# Nanobody mutants against an MmcQ/YjbR family protein

The target is an MmcQ/YjbR family DNA-binding protein from Geodermatophilaceae.

Target sequence: MDVDAAAAAALALPGVTEADHHGRRSFRVGGGKVLATVPADGVLNVLVGEDLAHAVSAQPGVELLWWGQKLSGVRVELALVDAALLDELLQDAWARRAPAALRRPEP

Starting nanobody, numbered sequentially along its chain: QLQLVESGGGLVQAGGSMRLSCAASGSIIGQLMGWHRQAPGKQRELVAAIFRSITYYDDSVKGRFTISRDNTKNTVYLQMNSLKVEDTAVYYCARFNLGPGVDDNYWGQGTQVTVSS

In silico complex, binder last:
Amino acid sequence: MDVDAAAAAALALPGVTEADHHGRRSFRVGGGKVLATVPADGVLNVLVGEDLAHAVSAQPGVELLWWGQKLSGVRVELALVDAALLDELLQDAWARRAPAALRRPEP
Amino acid sequence: QLQLVESGGGLVQAGGSMRLSCAASGSIIGQLMGWHRQAPGKQRELVAAIFRSITYYDDSVKGRFTISRDNTKNTVYLQMNSLKVEDTAVYYCARFNLGPGVDDNYWGQGTQVTVSS
């Protein structure tokens, strides 16, 4: 799939919006928390939990994403992954961030 | 506008079970639905939420409460087992809006759950 199809999948999740992140496309939950970014054409970083990252890292087009010594998620080559895998990754990254937004006080 | 009506609350003894229902006036397909509760003198707190197959539970209710939905009936359920006195609260159904700069969540009017020792 391409980046526009991946963006549509991210934006279908509740409260997800697209914004600029240091000159790159990013997808956020609740107006702030980044769940995914586009570091290059045909590539998506998805900030999944460590267990899921390890579970999928052997699949073609998936590699571990590190921030220093911290495992931050996966980097995905979009041409090599199917929509079902991408949906699973995006939903995991979303689910890890949604609880904070769910707890925000009523105005 | 989507309207939410809770039912199923009442008085129950500690250790008992109760199921809350939340009937929506329209489709809940693709919506993030859930429950908050508010005990006397306390702030409203998240209890459980459901989106597609993804569920969330506050730590205080994990293993005891189960959220589910029936899209054909536009209804969300909260099955509450092993109830404790501290579960006593008004329970509110919600459709959650998580986007920046958007309107508040849609809330029901609430249903009282009272757990007696």

Every structure and effect on binding described here is computed rather than measured in an experiment.

## 1. R52Y

Is R52Y worth making in the binder?

Result: Probably not; binding is predicted to fall. Arg52, in the binder's CDR2, only grazes target Ala12, Leu13 and Gln91. The tyrosine mutant has no reliable modelled pose, and those light contacts do not explain the loss. The starting design remains the current lead.

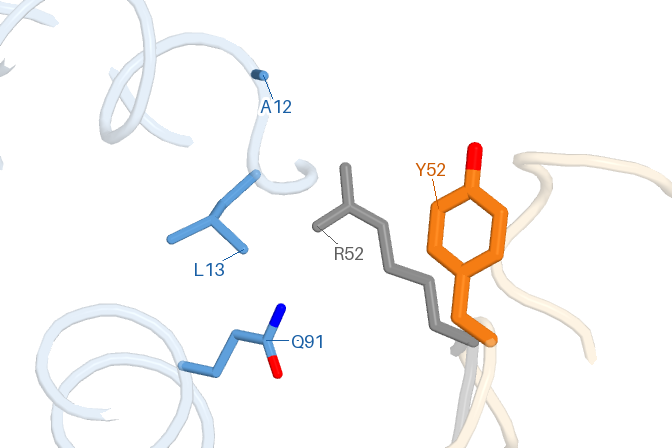
R52Y near target Ala12, Leu13 and Gln91, with the old side chain in gray, the new one in orange and target residues in blue. Here and below, any dashes link polar atoms that lie close in one sampled model; the description keeps to bonds found in a majority of the models.

## 2. F51V/I54L/Y56Q

Is F51V/I54L/Y56Q an improvement over the current lead?

Result: No, it is predicted to be a large step backward. In the lead's CDR2, Phe51 rests against target Leu13, Pro14 and Trp94, while Ile54 meets target Gln91 and Trp94. Binder Tyr56 touches target Pro99 and hydrogen-bonds to Arg103. The mutant cannot be placed with confidence, and no single mutation can be blamed. All three are dropped.

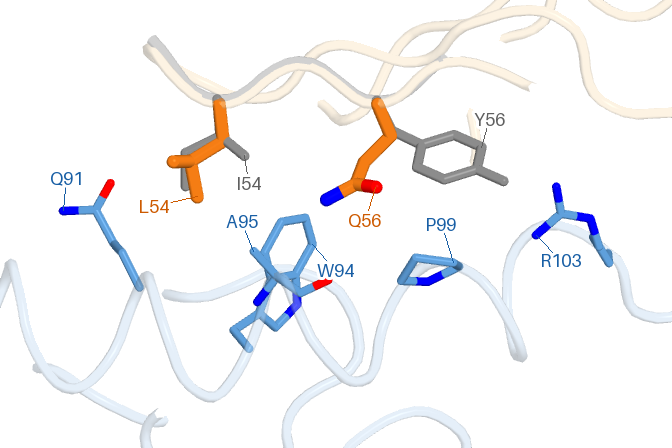
Y56Q and I54L laid onto the earlier design's pose, with target Gln91, Trp94, Ala95, Pro99 and Arg103.

## 3. Y56V/F96I/G99S

In which direction does Y56V/F96I/G99S shift affinity?

Result: Upward; affinity is predicted to rise. Binder Val56 gives up the tyrosine's hydrogen bond to target Arg103 but keeps Pro99 and reaches Leu102. In CDR3, Ile96 touches target Leu102 as Phe96 does. Binder Gly99 only brushes target Gly15 and Arg104, whereas Ser99 makes a backbone hydrogen bond to Arg104.

Elsewhere, binder Leu98 gains contact with target Pro14. Binder Leu32 and Leu46 lose contact with target Leu102 and Arg103, respectively, and binder His36 loses its hydrogen bond to the Leu102 backbone. The gain belongs to the combination, which becomes the current lead.

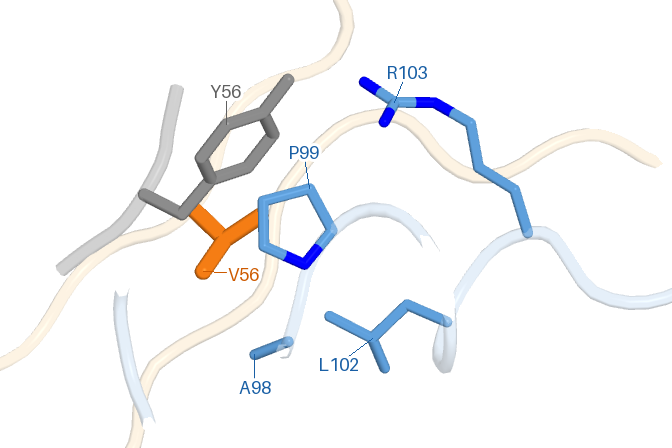
Y56V with target Ala98, Pro99, Leu102 and Arg103.

## 4. F51V

How does F51V fare against the current lead?

Result: It fares worse in the prediction. Binder Phe51 lies against a nonpolar patch formed by target Leu13, Pro14 and Trp94. Valine may be too short to cover it, though the mutant gives no trustworthy pose to confirm this. Phe51 stays.

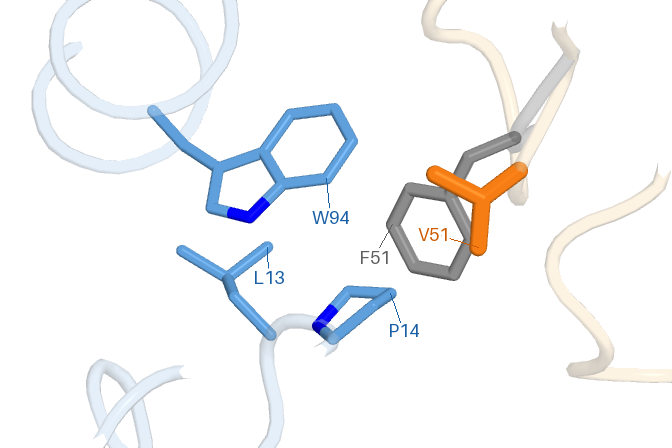
F51V with target Leu13, Pro14 and Trp94.

## 5. F51I

Weaker or stronger: the binder with F51I?

Result: Far weaker, by prediction. The model cannot settle on a placement, so the fate of the contacts with target Leu13, Pro14 and Trp94 is unknown. Isoleucine and valine are both hydrophobic, which suggests that this patch favors a flat aromatic ring over a branched aliphatic chain. The lead is unchanged.

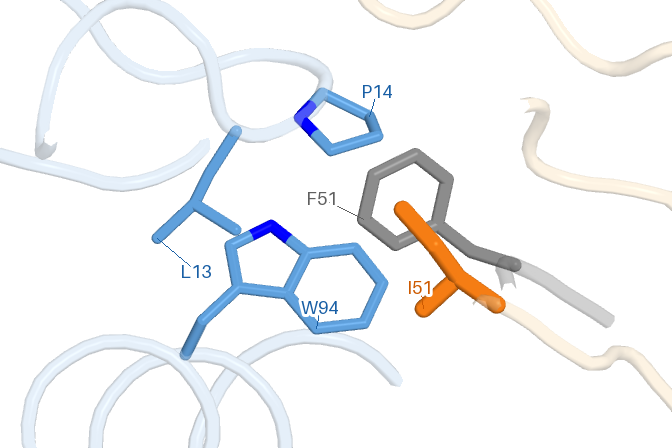
F51I with target Leu13, Pro14 and Trp94.

## 6. D58S

Is it worth putting D58S into the binder?

Result: Not for binding; no change is expected. Asp58 in CDR2 forms a salt bridge with target Arg103, which serine hardly reaches. The charge pair seems to add little, perhaps because its attraction is offset by the cost of displacing water. Asp58 is kept.

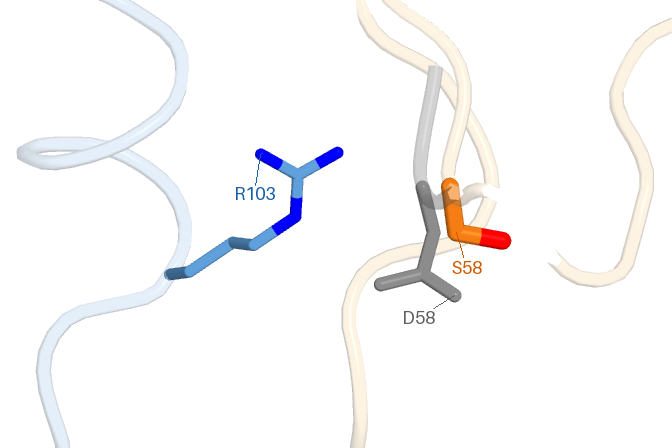
D58S with target Arg103.

## 7. D103V

Does D103V improve on the current lead?

Result: No, it is predicted to be on par. Binder Asp103, in CDR3, sits against target Pro107. Valine makes no lasting contact with the target, while the binder's framework Trp107 gains contact with target Glu106. These changes may offset each other, and the mutation is not carried forward.

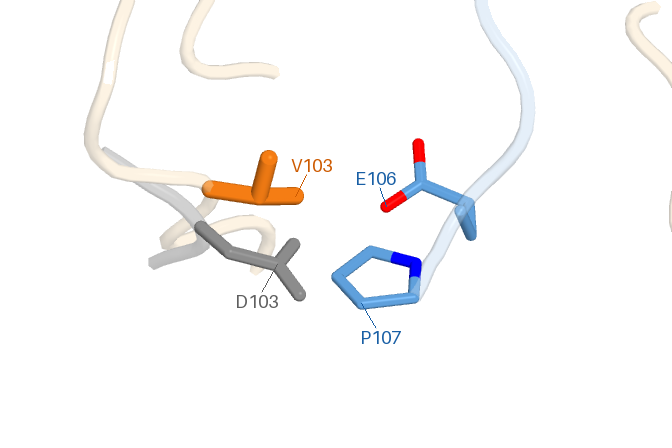
D103V with target Glu106 and Pro107.

## 8. I96F

Which way does I96F move affinity?

Result: Upward; predicted affinity rises. Either side chain touches target Leu102. With phenylalanine back, two binder framework residues recover contacts: His36 hydrogen-bonds to the Leu102 backbone and Leu46 meets target Arg103. Meanwhile, binder Phe51 loses target Trp94, and binder Val56 loses Leu102.

The larger ring may seat this target helix better against the framework. This mutant becomes the current lead, and it suggests that the gain in mutant 3 comes from Y56V, G99S or both.

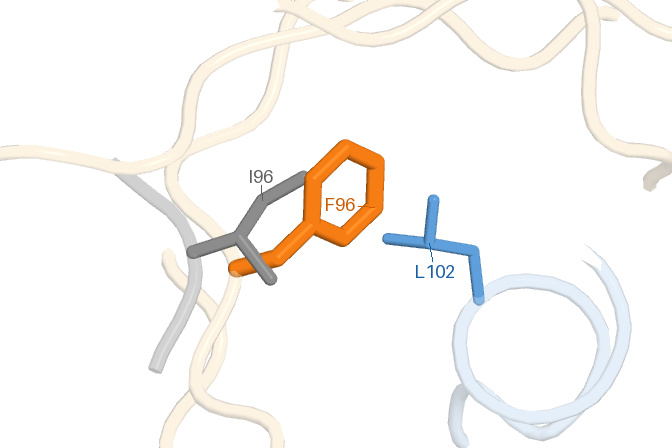
I96F with target Leu102.

## 9. L32V

How does L32V compare with the current lead?

Result: It is predicted to fare worse. In CDR1, both leucine and valine contact target Pro14 and Trp94. Binder Phe51 and Leu98 even gain contact with Trp94, and binder Asn97 adds a backbone hydrogen bond to target Arg104. The contacts do not explain the decline, a reminder that more of them need not mean a better design. Leu32 stays.

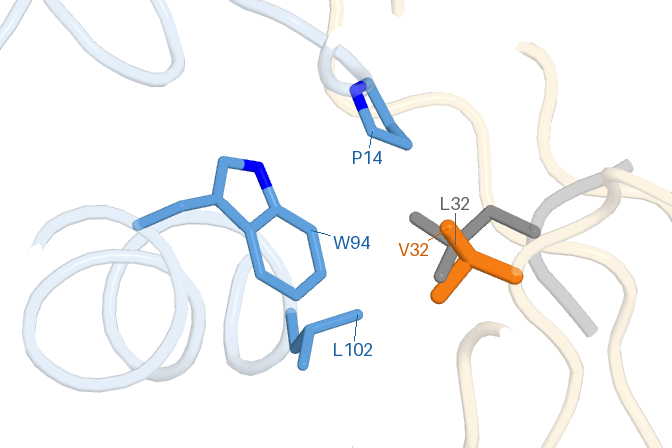
L32V with target Pro14, Trp94 and Leu102.

## 10. D58Y

Does D58Y make binding weaker or stronger?

Result: Much weaker in the model. Tyrosine lies against target Arg103 in place of the aspartate's salt bridge. Serine also gives up that bridge, at no predicted cost, so the bulk of the ring is a likelier cause than the missing charge. The lead keeps Asp58.

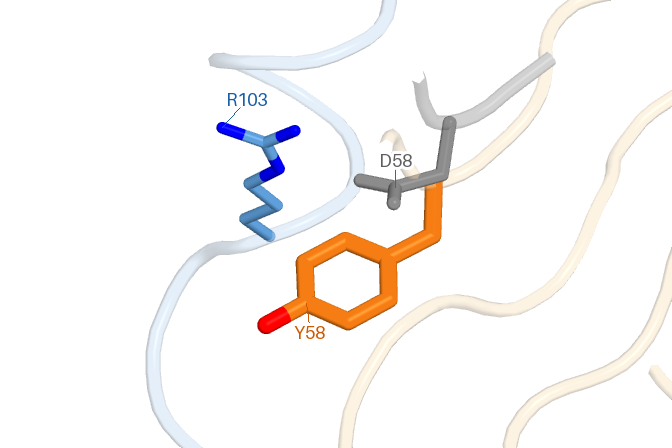
D58Y with target Arg103.

## 11. P100W

Is P100W a worthwhile mutation?

Result: Probably not; a drop in binding is predicted. Pro100 in CDR3 nestles against target Thr17, Gly30 and Gly31. Tryptophan keeps the glycines but loses Thr17. Proline's compact ring may fit this spot better, and its restricted backbone may help shape the loop. Pro100 is retained.

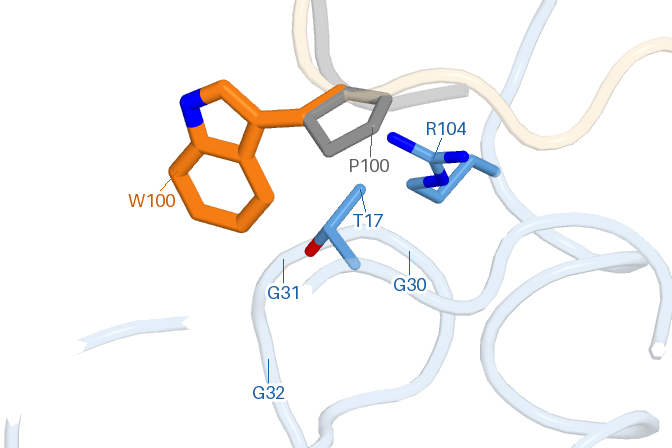
P100W with target Thr17, Gly30, Gly31, Gly32 and Arg104.

## 12. N105Y

Is N105Y an advance on the current lead?

Result: No, it is a predicted step backward. Asn105 in CDR3 has no persistent target contact in this lead, and tyrosine only skims target Ala101 and Arg104. These contacts leave the loss unexplained. Asn105 stays.

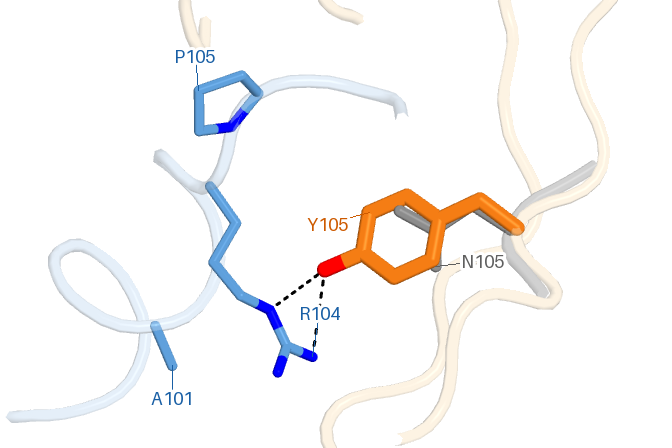
N105Y with target Ala101, Arg104 and Pro105.

## 13. D58W/L98Q/P100Q

In which direction does D58W/L98Q/P100Q take affinity?

Result: Downward; affinity is expected to drop steeply. In the lead, Asp58 pairs with target Arg103, Leu98 rests on target Ala101 and Leu102, and Pro100 meets target Thr17, Gly30 and Gly31. No dependable pose emerges for the mutant. Bulk at 58, polarity at 98 and the loss of proline could each contribute, but their effects cannot be separated. None is kept.

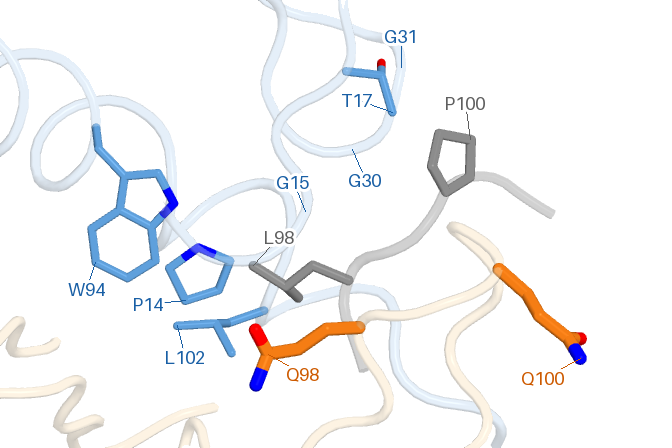
L98Q and P100Q laid onto the earlier design's pose, with target Pro14, Gly15, Thr17, Gly30, Gly31, Trp94 and Leu102.

## 14. F51Y

How does F51Y do beside the current lead?

Result: About equally well, by prediction. Binder Phe51 contacts target Leu13 and Pro14. Tyrosine keeps Pro14 and trades the Leu13 contact for a hydrogen bond to the backbone of target Ala12. Set beside valine and isoleucine, this supports the idea that the aromatic ring matters, with no net benefit from the hydroxyl. The lead retains Phe51.

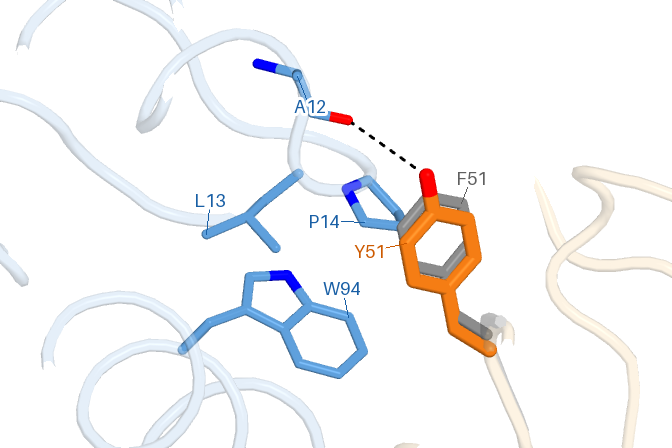
F51Y with target Ala12, Leu13, Pro14 and Trp94.

## 15. D103T

Weaker or stronger: the binder carrying D103T?

Result: Stronger, as computed. In the current lead, binder Asp103 sits close to target Glu106, and both are negatively charged. Threonine is neutral and rests against target Pro107, while binder Asn105 gains contact with Glu106.

Relief of repulsion may help, but valine also removes the charge and brings no predicted gain in mutant 7. Threonine's hydroxyl may suit this site better, although the two mutations are made in different leads. This mutant becomes the current lead.

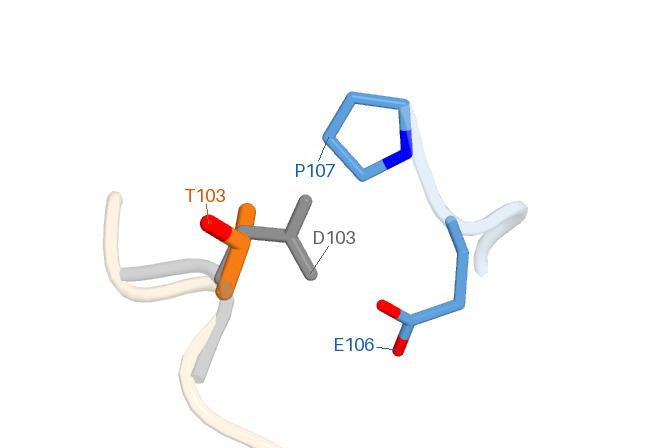
D103T with target Glu106 and Pro107.

## 16. L98K

Is L98K worth adding to the binder?

Result: Probably not; binding is predicted to fall sharply. Leu98 in CDR3 covers target Ala101 and Leu102. Lysine would plausibly bring an unpaired charge onto these nonpolar side chains, though the mutant's placement is too uncertain to show it. Leu98 stays.

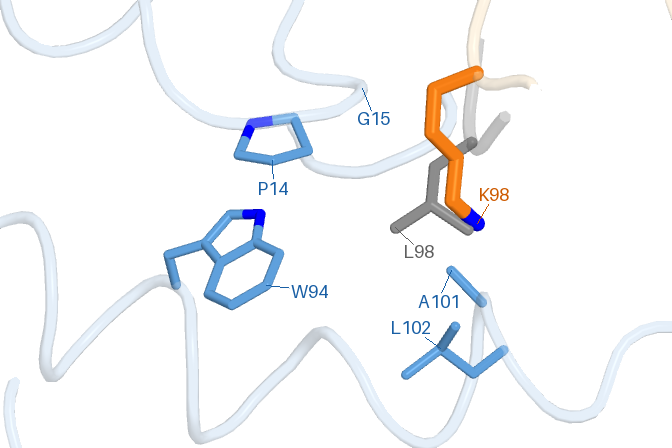
L98K laid onto the earlier design's pose, with target Pro14, Gly15, Trp94, Ala101 and Leu102.

## The final design

The best design overall is mutant 15, which differs from the start by Y56V/G99S/D103T. It is predicted to bind far better than the starting nanobody, and its interface is modelled with moderate confidence.

Final sequence: QLQLVESGGGLVQAGGSMRLSCAASGSIIGQLMGWHRQAPGKQRELVAAIFRSITVYDDSVKGRFTISRDNTKNTVYLQMNSLKVEDTAVYYCARFNLSPGVTDNYWGQGTQVTVSS

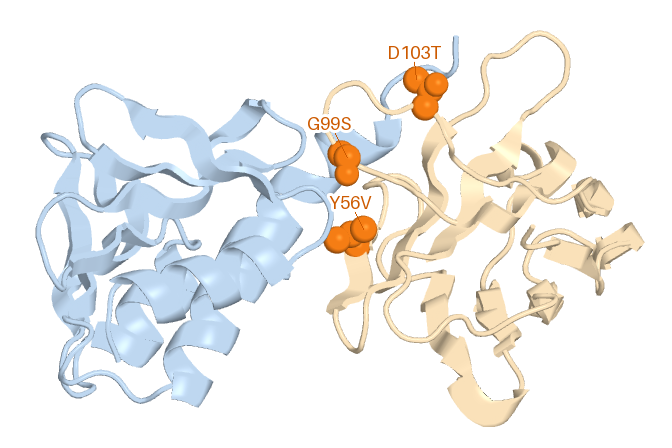
The whole final complex, with the target in pale blue, the binder in pale orange and the side chains that differ from the start as orange spheres.

## What this target wants from a binder

The predictions favor a largely nonpolar surface around target Leu102. Binder Leu46, Ala49, Phe96 and Leu98 surround that side chain, and His36 hydrogen-bonds to its backbone. Phenylalanine is preferred to isoleucine at 96, and leucine is strongly preferred to lysine at 98.

Target Pro14 and Trp94 form another patch, covered by binder Leu32, Phe51 and Ile54. Here the predictions favor leucine over valine at 32 and an aromatic ring, phenylalanine or tyrosine, at 51. Binder Val56, against target Ala95 and Pro99, is favored together with Ser99, though neither is tested alone.

In the rest of CDR3, the predictions favor compact Pro100 against target Thr17, Gly30 and Gly31, and small, neutral, polar Thr103 beside target Pro107. In the final model, binder Asn105 hydrogen-bonds to target Glu106, which binder Trp107 also touches. At binder position 58, facing target Arg103, aspartate and serine do about equally well, so small size appears to matter more than the salt bridge.

The changes to avoid in the binder, according to the predictions, are branched aliphatic residues at 51, a positive charge at 98, a shorter side chain at 32, and large aromatic residues at 52, 58, 100 or 105.